# Designing a minibinder against Monodopsidaceae thioredoxin

The target is thioredoxin from Monodopsidaceae.

Target sequence: MSIRLICTHSIVGAGCSSSTMMMCITRPIRLAAFTKRASGRTFAAAAAEAEDKVVLAKDFKAFSDETTVNERVVAYFTASWCPPCRTISPVFSTLSSKYSDVKFLKIDVDANEEAASKSNIRTIPAFHFYRKGKLVGTFAGADEKKLTEGIEDLEGRP

Starting binder sequence: DEKKIKKLAKKKEKEMKKLLKKNKGNKEVVYEKLYLFYKDLKKYGSKKETIEYMRYIINNVLQ

Co-folded model of the target and the binder:
């Protein structure tokens, strides 16, 4: 098994004769690939930290600090068992890279029950918008349009 | 209490299936209740048990 930490690009040209079957499929997750031995934080773990700017608020103190210290915050309440959350989570992640002046917080209601309770969460996914430590808007549901609009409203003055 | 959380989980599963049927398969009505069901189960079990039962219920109801 070759040790390729990075997904190999599609290698055109080599397909003629010998290792043709190595095209694309070598990744199983490709194929075998993924990764060998020291595959630890290759894709999955690193992608979360390298690609987006979502911060996990692990407890209430972290949640409270982030909403207080940052001028613009969107707080996303989620859980691992939540089907509609799986749909909106990638969108939240993508938006976090696009709107760098907004702090994107993720709160797992299983791990951070106090933050969910004190925010009066009734359904998930839920999105709370803070400006200068004050809650200025909320909505619930996996609605990309409302999420994007709420973030853009935060970027509006003041 | 393992027995109580199991009984409650079965009860909640039935309630969700009934709700889904009543609403012609509209999954949104179930999604709206999931967090409430989670909190009810949480009263009787550990975090891990509650998460497992939530996944079980969701798989059986929402497929």
């Amino acid at each position: 098994m070759s040790i390729r930490l990075i997904c190999t690009h599609s290698i055109v040209g080599a397909g003629c004769s010998s290792s043709t079957m190595m095209m694309c499929i070598t990744r199983p997750i490709r194929l075998a690939a993924f990764t060998k031995r020291a595959s630890g934080r290759t894709f999955a773990a690193a992608a979360a930290e390298a690609e987006d700017k979502v911060v996990l608020a692990k407890d209430f103190k972290a949640f409270s600090d982030e909403t207080t210290v940052n001028e613009r915050v969107v707080a996303y309440f989620t859980a691992s068992w939540c089907p509609p959350c799986r749909t909106i989570s990638p969108v939240f992640s993508t938006l976090s890279s696009k709107y760098s002046d907004v702090k994107f917080l993720k709160i797992d209601v299983d791990a951070n029950e106090e933050a969910a309770s004190k925010s009066n969460i009734r359904t998930i996914p839920a999105f709370h918008f803070y400006r200068k430590g004050k809650l200025v808007g909320t909505f619930a549901g996996a609605d990309e349009k409302k999420l994007t609009e709420g973030i853009e409203d935060l970027e509006g003055r003041p | 209490d393992e027995k109580k959380i199991k009984k409650l989980a079965k009860k909640k599963e039935k309630e969700m299936k009934k709700l889904l049927k009543k609403n012609k398969g509209n999954k949104e009505v179930v999604y709206e209740k999931l967090y409430l069901f989670y909190k009810d189960l949480k009263k009787y079990g550990s975090k891990k048990e509650t998460i497992e039962y939530m996944r079980y219920i969701i798989n059986n109801v929402l497929q």

Every structure and binding outcome here is a computational prediction, and none has been measured.

## Trial 1: E32P and R55I

With E32P and R55I in place, the binder is predicted to underperform the parent sequence, here the starting design. Binder position 32, in helix 2, only grazes target R122 and T123 either way. In helix 3, R55 hydrogen-bonds to target S80 and lies against target W81, whereas isoleucine cannot make that bond and scarcely reaches the ring. Binder Y38 also loses its hydrogen bond to target E113. These losses could explain the decline, though proline may also strain the helix.

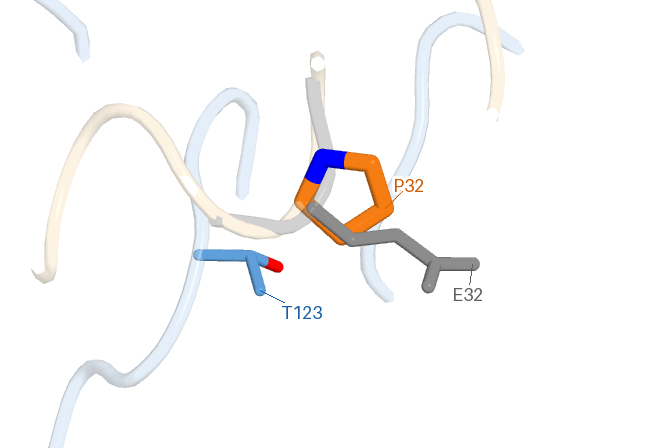
E32P beside target T123, with the old side chain in gray, the new one in orange and target residues in blue. Only one of the repeated predictions is pictured each time, with dashes for its possible hydrogen bonds; a bond that most other predictions lack is treated as absent in the text.

## Trial 2: Y38K

The predicted effect of Y38K is weaker binding. In helix 2, Y38 rests against target W81 and D110 and hydrogen-bonds to target D110 and E113. Lysine keeps the tryptophan contact and forms salt bridges with both acids, and binder L34 gains contact with W81. However, binder K42 loses its salt bridge to E113, so the neighboring lysines may be competing for it. Y38 stays in the parent sequence.

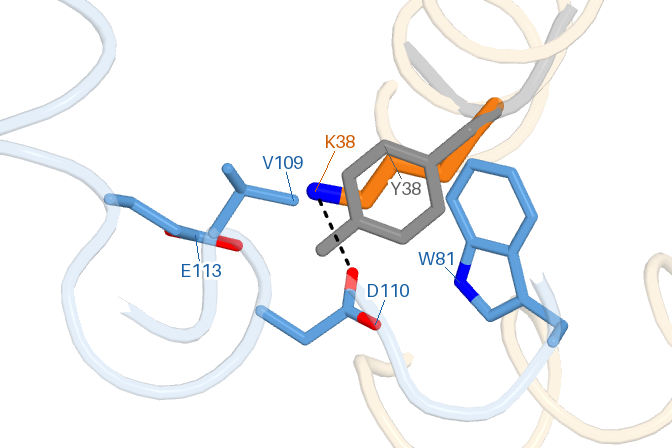
Y38K with target W81, V109, D110 and E113.

## Trial 3: K4I and K47R

Computed against the parent sequence, K4I with K47R is positive for binding. Position 4, in helix 1, has no lasting target contact before or after. At position 47, in helix 3, arginine does what lysine did, lying against target D110 and hydrogen-bonding to its backbone. Arginine's broader charged group may suit this acidic site, but the contacts neither explain the gain nor assign it to one substitution. Both are carried forward.

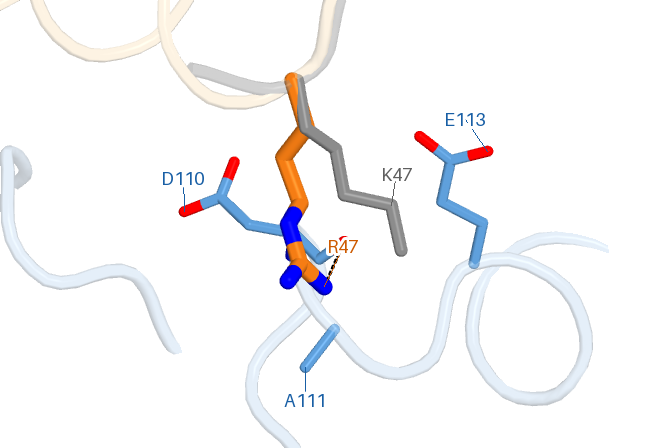
K47R with target D110, A111 and E113.

## Trial 4: L34E and I51P

With L34E and I51P, predicted binding falls far below that of the parent sequence, and the binder cannot be placed reliably. In the parent, L34 in helix 2 touches target P83, and I51 in helix 3 sits against target W81 and D110. Glutamate brings charge to a nonpolar contact, while proline removes a backbone hydrogen-bond donor from a helix. Either could be responsible.

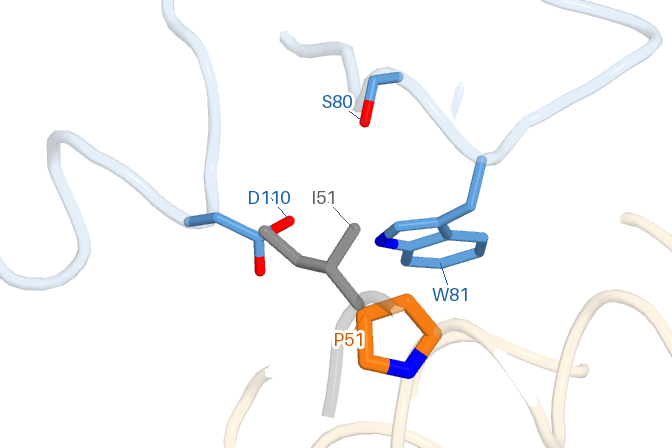
I51P with target S80, W81 and D110.

## Trial 5: L36P

L36P is expected to leave binding neither stronger nor weaker. This helix 2 position only brushes target R122 with either side chain, and binder R47 picks up a contact with target A111. The peripheral location may explain the tolerance, although proline usually disturbs helices. The substitution is not kept.

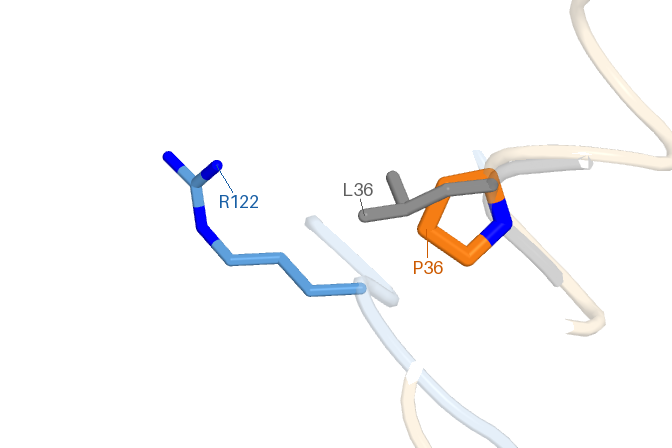
L36P beside target R122.

## Trial 6: K42L and M54G

The computed outcome of K42L with M54G is strongly negative, with no dependable binding arrangement. Leucine cannot make the salt bridge from K42, in helix 2, to target E113. Glycine removes the side chain that M54, in helix 3, lays against target W81, and tends to loosen helices. The two effects cannot be separated here.

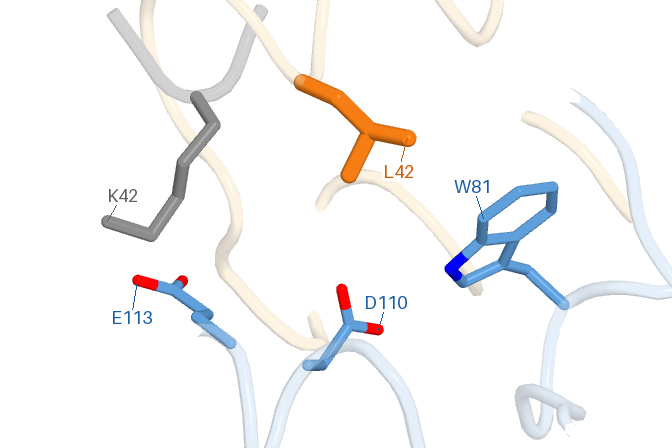
K42L with target W81, D110 and E113.

## Trial 7: M54W

With M54W in place, the modelled binder falls far short of the parent sequence and has no well-defined position on the target. Flexible methionine can mold itself to target W81. Tryptophan is also hydrophobic, but its large, rigid ring probably does not fit the same space.

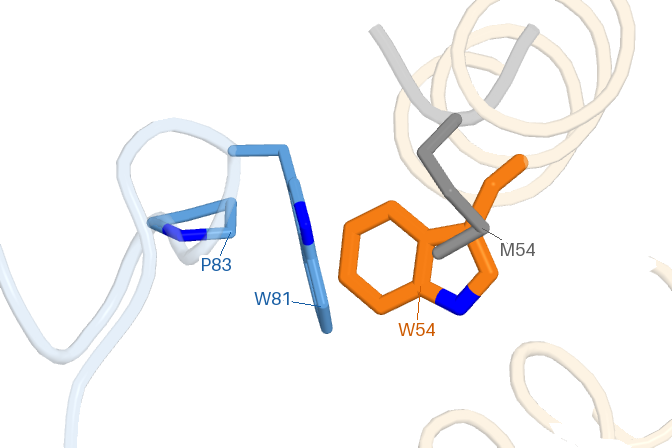
M54W with target W81 and P83.

## Trial 8: Y31H and I51E

The modelled effect of Y31H and I51E is much weaker binding. Y31, in helix 2, covers target P83 and P84, whereas the smaller histidine keeps only P84. Binder E51 still touches target W81 and adds a hydrogen bond to target S80, but puts negative charge near target D110. Binder Y35 gains contact with target I124. Repulsion and reduced proline coverage plausibly outweigh these additions.

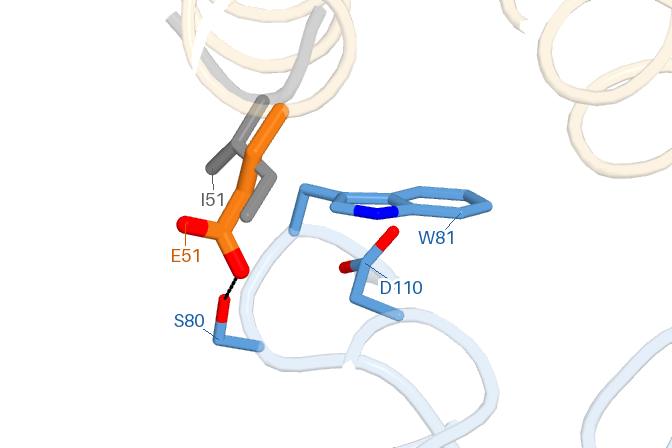
I51E with target S80, W81 and D110.

## Trial 9: Y31R and R55A

In the computed comparison, Y31R with R55A is far worse for binding and yields no trustworthy complex. Arginine replaces the aromatic ring that rests on target P83 and P84, and alanine cannot reproduce the contacts of binder R55 with target S80 and W81. Either loss may contribute.

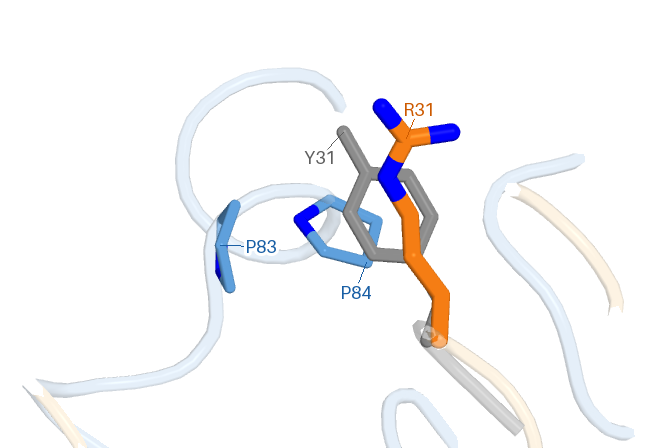
Y31R with target P83 and P84.

## Trial 10: R47K and I51K

With R47K and I51K, the binder is predicted to trail the parent sequence. K51 preserves contact with target W81 and D110, presumably through its hydrocarbon stem. Position 47 loses its hydrogen bond to the D110 backbone and now only skims target D110, A111 and E113. Lysine made that bond in the starting design, so the added charge at 51 may be pushing it away.

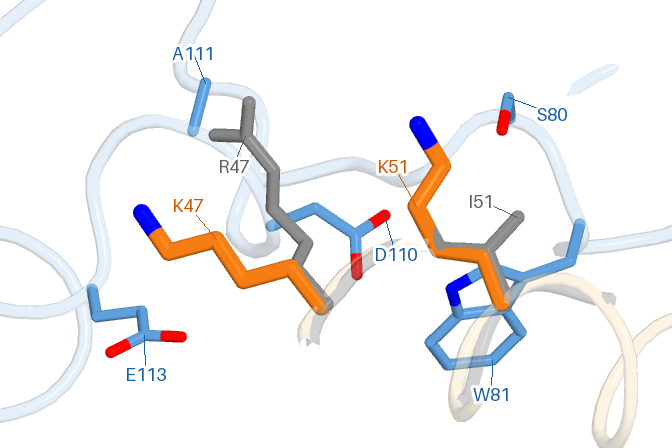
I51K and R47K with target S80, W81, D110, A111 and E113.

## Trial 11: Y38F and I58A

Y38F and I58A are expected to weaken binding greatly, and the binder's placement becomes uncertain. Phenylalanine lacks the hydroxyl that Y38 offers to target D110 and E113. Alanine removes most of I58, the helix 3 side chain spanning target W81 and P83. Polar and nonpolar contacts are at risk together, so neither substitution can be singled out.

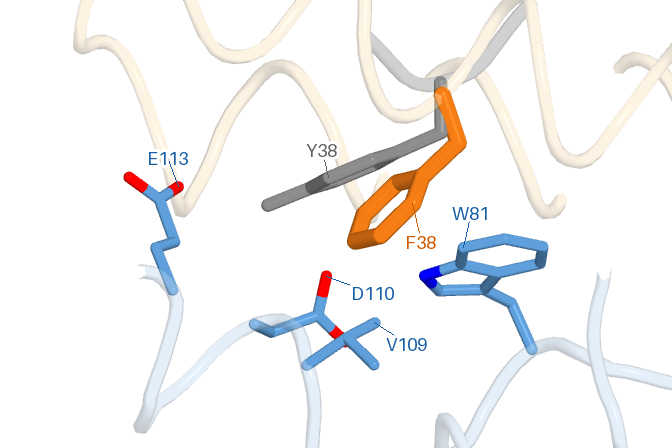
Y38F laid onto the earlier design's pose, with target W81, V109, D110 and E113.

## Trial 12: L34F and I58V

Against the parent sequence, the computed result for L34F with I58V is a large loss. Both positions still touch target P83, and binder L62 joins them, but the shorter V58 no longer reaches target W81. That gap, or crowding by phenylalanine, may make even these conservative substitutions costly.

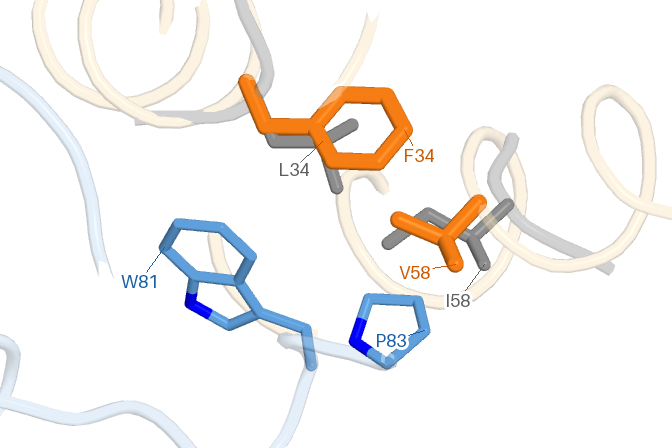
I58V and L34F with target W81 and P83.

## Trial 13: L34G

With L34G alone, the binder is predicted to do far worse than the parent sequence, and no convincing bound structure emerges. Glycine removes the side chain that meets target P83 and makes helix 2 more flexible. Leucine probably supports the contact, the binder's own fold, or both.

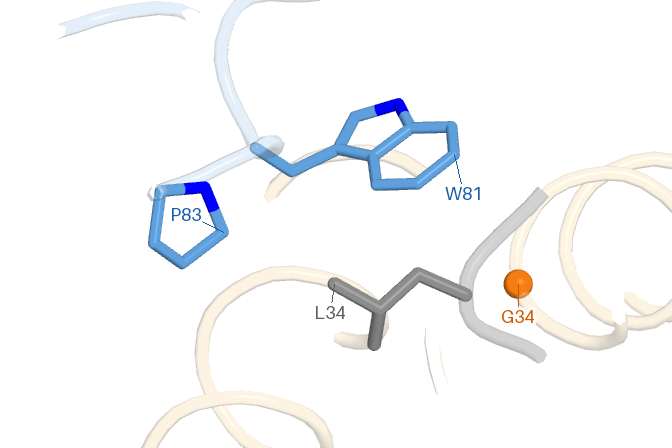
L34G with target W81 and P83.

## Trial 14: I51A

The predicted effect of I51A is much weaker binding. Alanine hardly reaches target W81 and D110, which isoleucine sits snugly against, and a new contact between binder Y35 and target I124 does not compensate. Since alanine suits helices, the missing side-chain bulk is the more plausible cause.

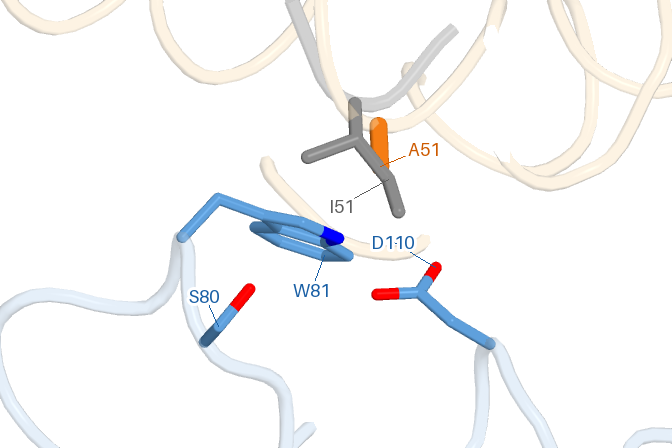
I51A with target S80, W81 and D110.

## Trial 15: Y31R and E32R

Computed binding drops sharply with Y31R and E32R, leaving the complex poorly defined. E32 only grazes target T123, but reversing its charge could be unfavorable near target R122. Y31R again removes the ring over target P83 and P84. Its similar result alongside R55A points toward position 31, without isolating it.

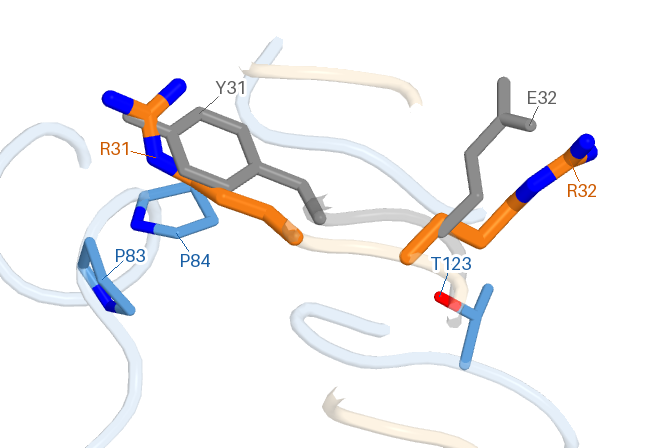
Y31R and E32R laid onto the earlier design's pose, with target P83, P84 and T123.

## Trial 16: L34I and M54S

With L34I and M54S in place, predicted binding is far below that of the parent sequence, and the binder has no reliable placement. Isoleucine branches closer to the backbone than leucine, changing the shape presented to target P83. Serine is short and polar where methionine meets target W81. Either could spoil the fit against this nonpolar patch.

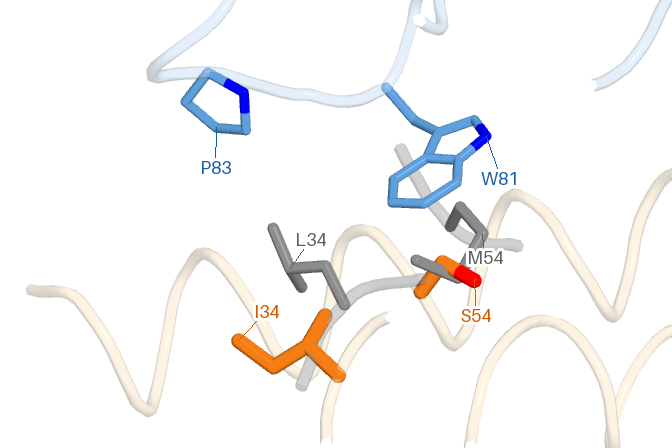
M54S and L34I with target W81 and P83.

## Trial 17: K42R

K42R is expected to strengthen binding. Arginine retains the salt bridge to target E113, while binder Y38 loses its hydrogen bond to target D110. The contacts alone do not explain the gain, though arginine's reach and flat guanidinium group may give better geometry with the carboxylate. K42R joins the parent sequence.

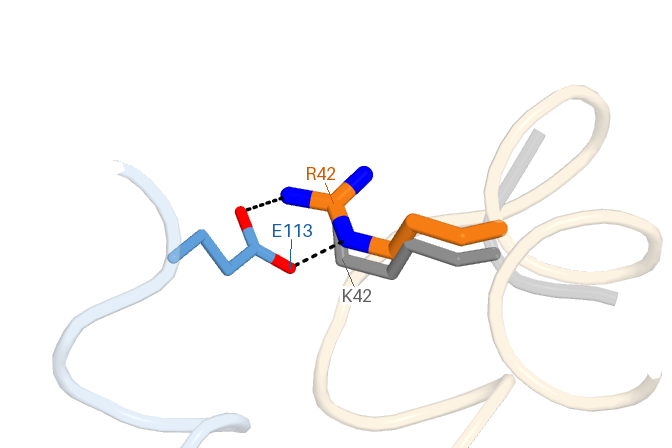
K42R beside target E113.

## Trial 18: Y31G and Q63Y

The computed outcome of Y31G with Q63Y is strongly negative, and no credible complex forms in the prediction. Q63, at the binder's C-terminus, has no persistent target contact in the parent sequence. Suspicion therefore falls mainly on glycine, which leaves nothing at position 31 to cover target P83 and P84.

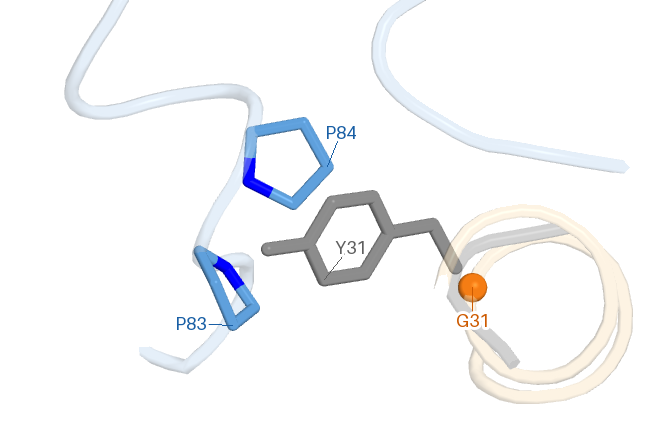
Y31G with target P83 and P84.

## Trial 19: K24G and Y38K

With K24G and Y38K in place, the binder is predicted to outbind the parent sequence. Position 24 lies in a loop and has no lasting target contact either way. Y38 touches target W81 and D110 and hydrogen-bonds to target E113. K38 keeps the W81 contact, forms salt bridges with both acids and hydrogen-bonds to the backbone of target V109.

Unlike in trial 2, position 42, now arginine, holds on to E113. The arginines acquired since then may accommodate K38 better, or glycine may ease the loop, so Y38K cannot take sole credit. Both substitutions are kept.

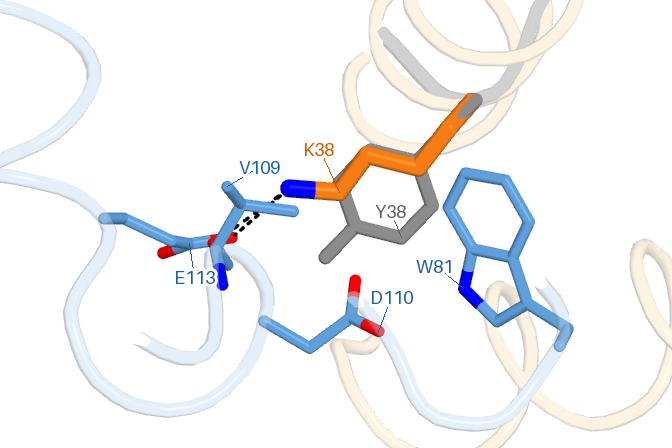
Y38K with target W81, V109, D110 and E113.

## The final design

The best design overall carries K4I, K24G, Y38K, K42R and K47R. It is predicted to bind far better than the starting design, and its interface is modelled with confidence.

Final binder sequence: DEKIIKKLAKKKEKEMKKLLKKNGGNKEVVYEKLYLFKKDLRKYGSRKETIEYMRYIINNVLQ

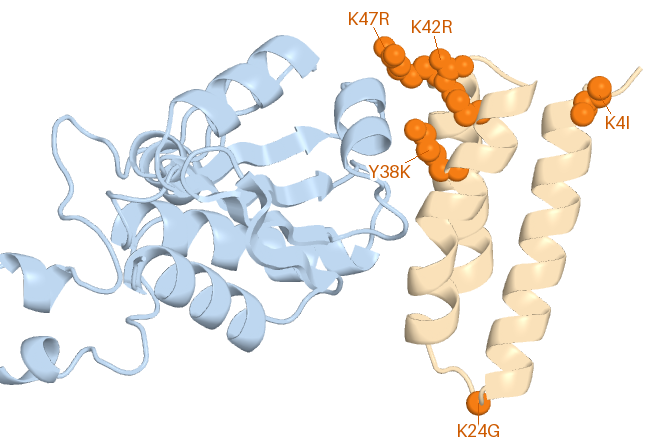
The whole final complex, with the target in pale blue, the binder in pale orange and side chains that differ from the start as orange spheres.

## What this target wants from a binder

The predictions favor a closely fitted nonpolar surface around target W81, P83 and P84. In the final design, binder L34, I51, M54 and I58 surround the tryptophan, I58 also reaches P83, and the Y31 ring covers both prolines. Medium-sized hydrophobic side chains appear best at 34, 51, 54 and 58. Binder Y35 lies across target V109 and I121 through I124, although it is never substituted, so its importance is untested.

Beside this patch, the predictions favor positive charge facing target D110 and E113. Binder K38 pairs with both acids, R42 and R47 pair with E113, and K38 and R47 hydrogen-bond to the target backbone at V109 and D110, respectively. Lysine at 38 depends on context, being favored only in the design that also has I4, G24, R42 and R47. Hydrogen bonds from binder R55 to target S80 and from the binder E32 backbone to target T123 complete the interface.

The predictions argue against shrinking the nonpolar contacts, as in L34G and I51A, or oversizing them, as in M54W. With less certainty, because the evidence comes from paired substitutions, they also disfavor replacing Y31 or R55, shortening I58 and placing charge at 51, especially an acid near target D110.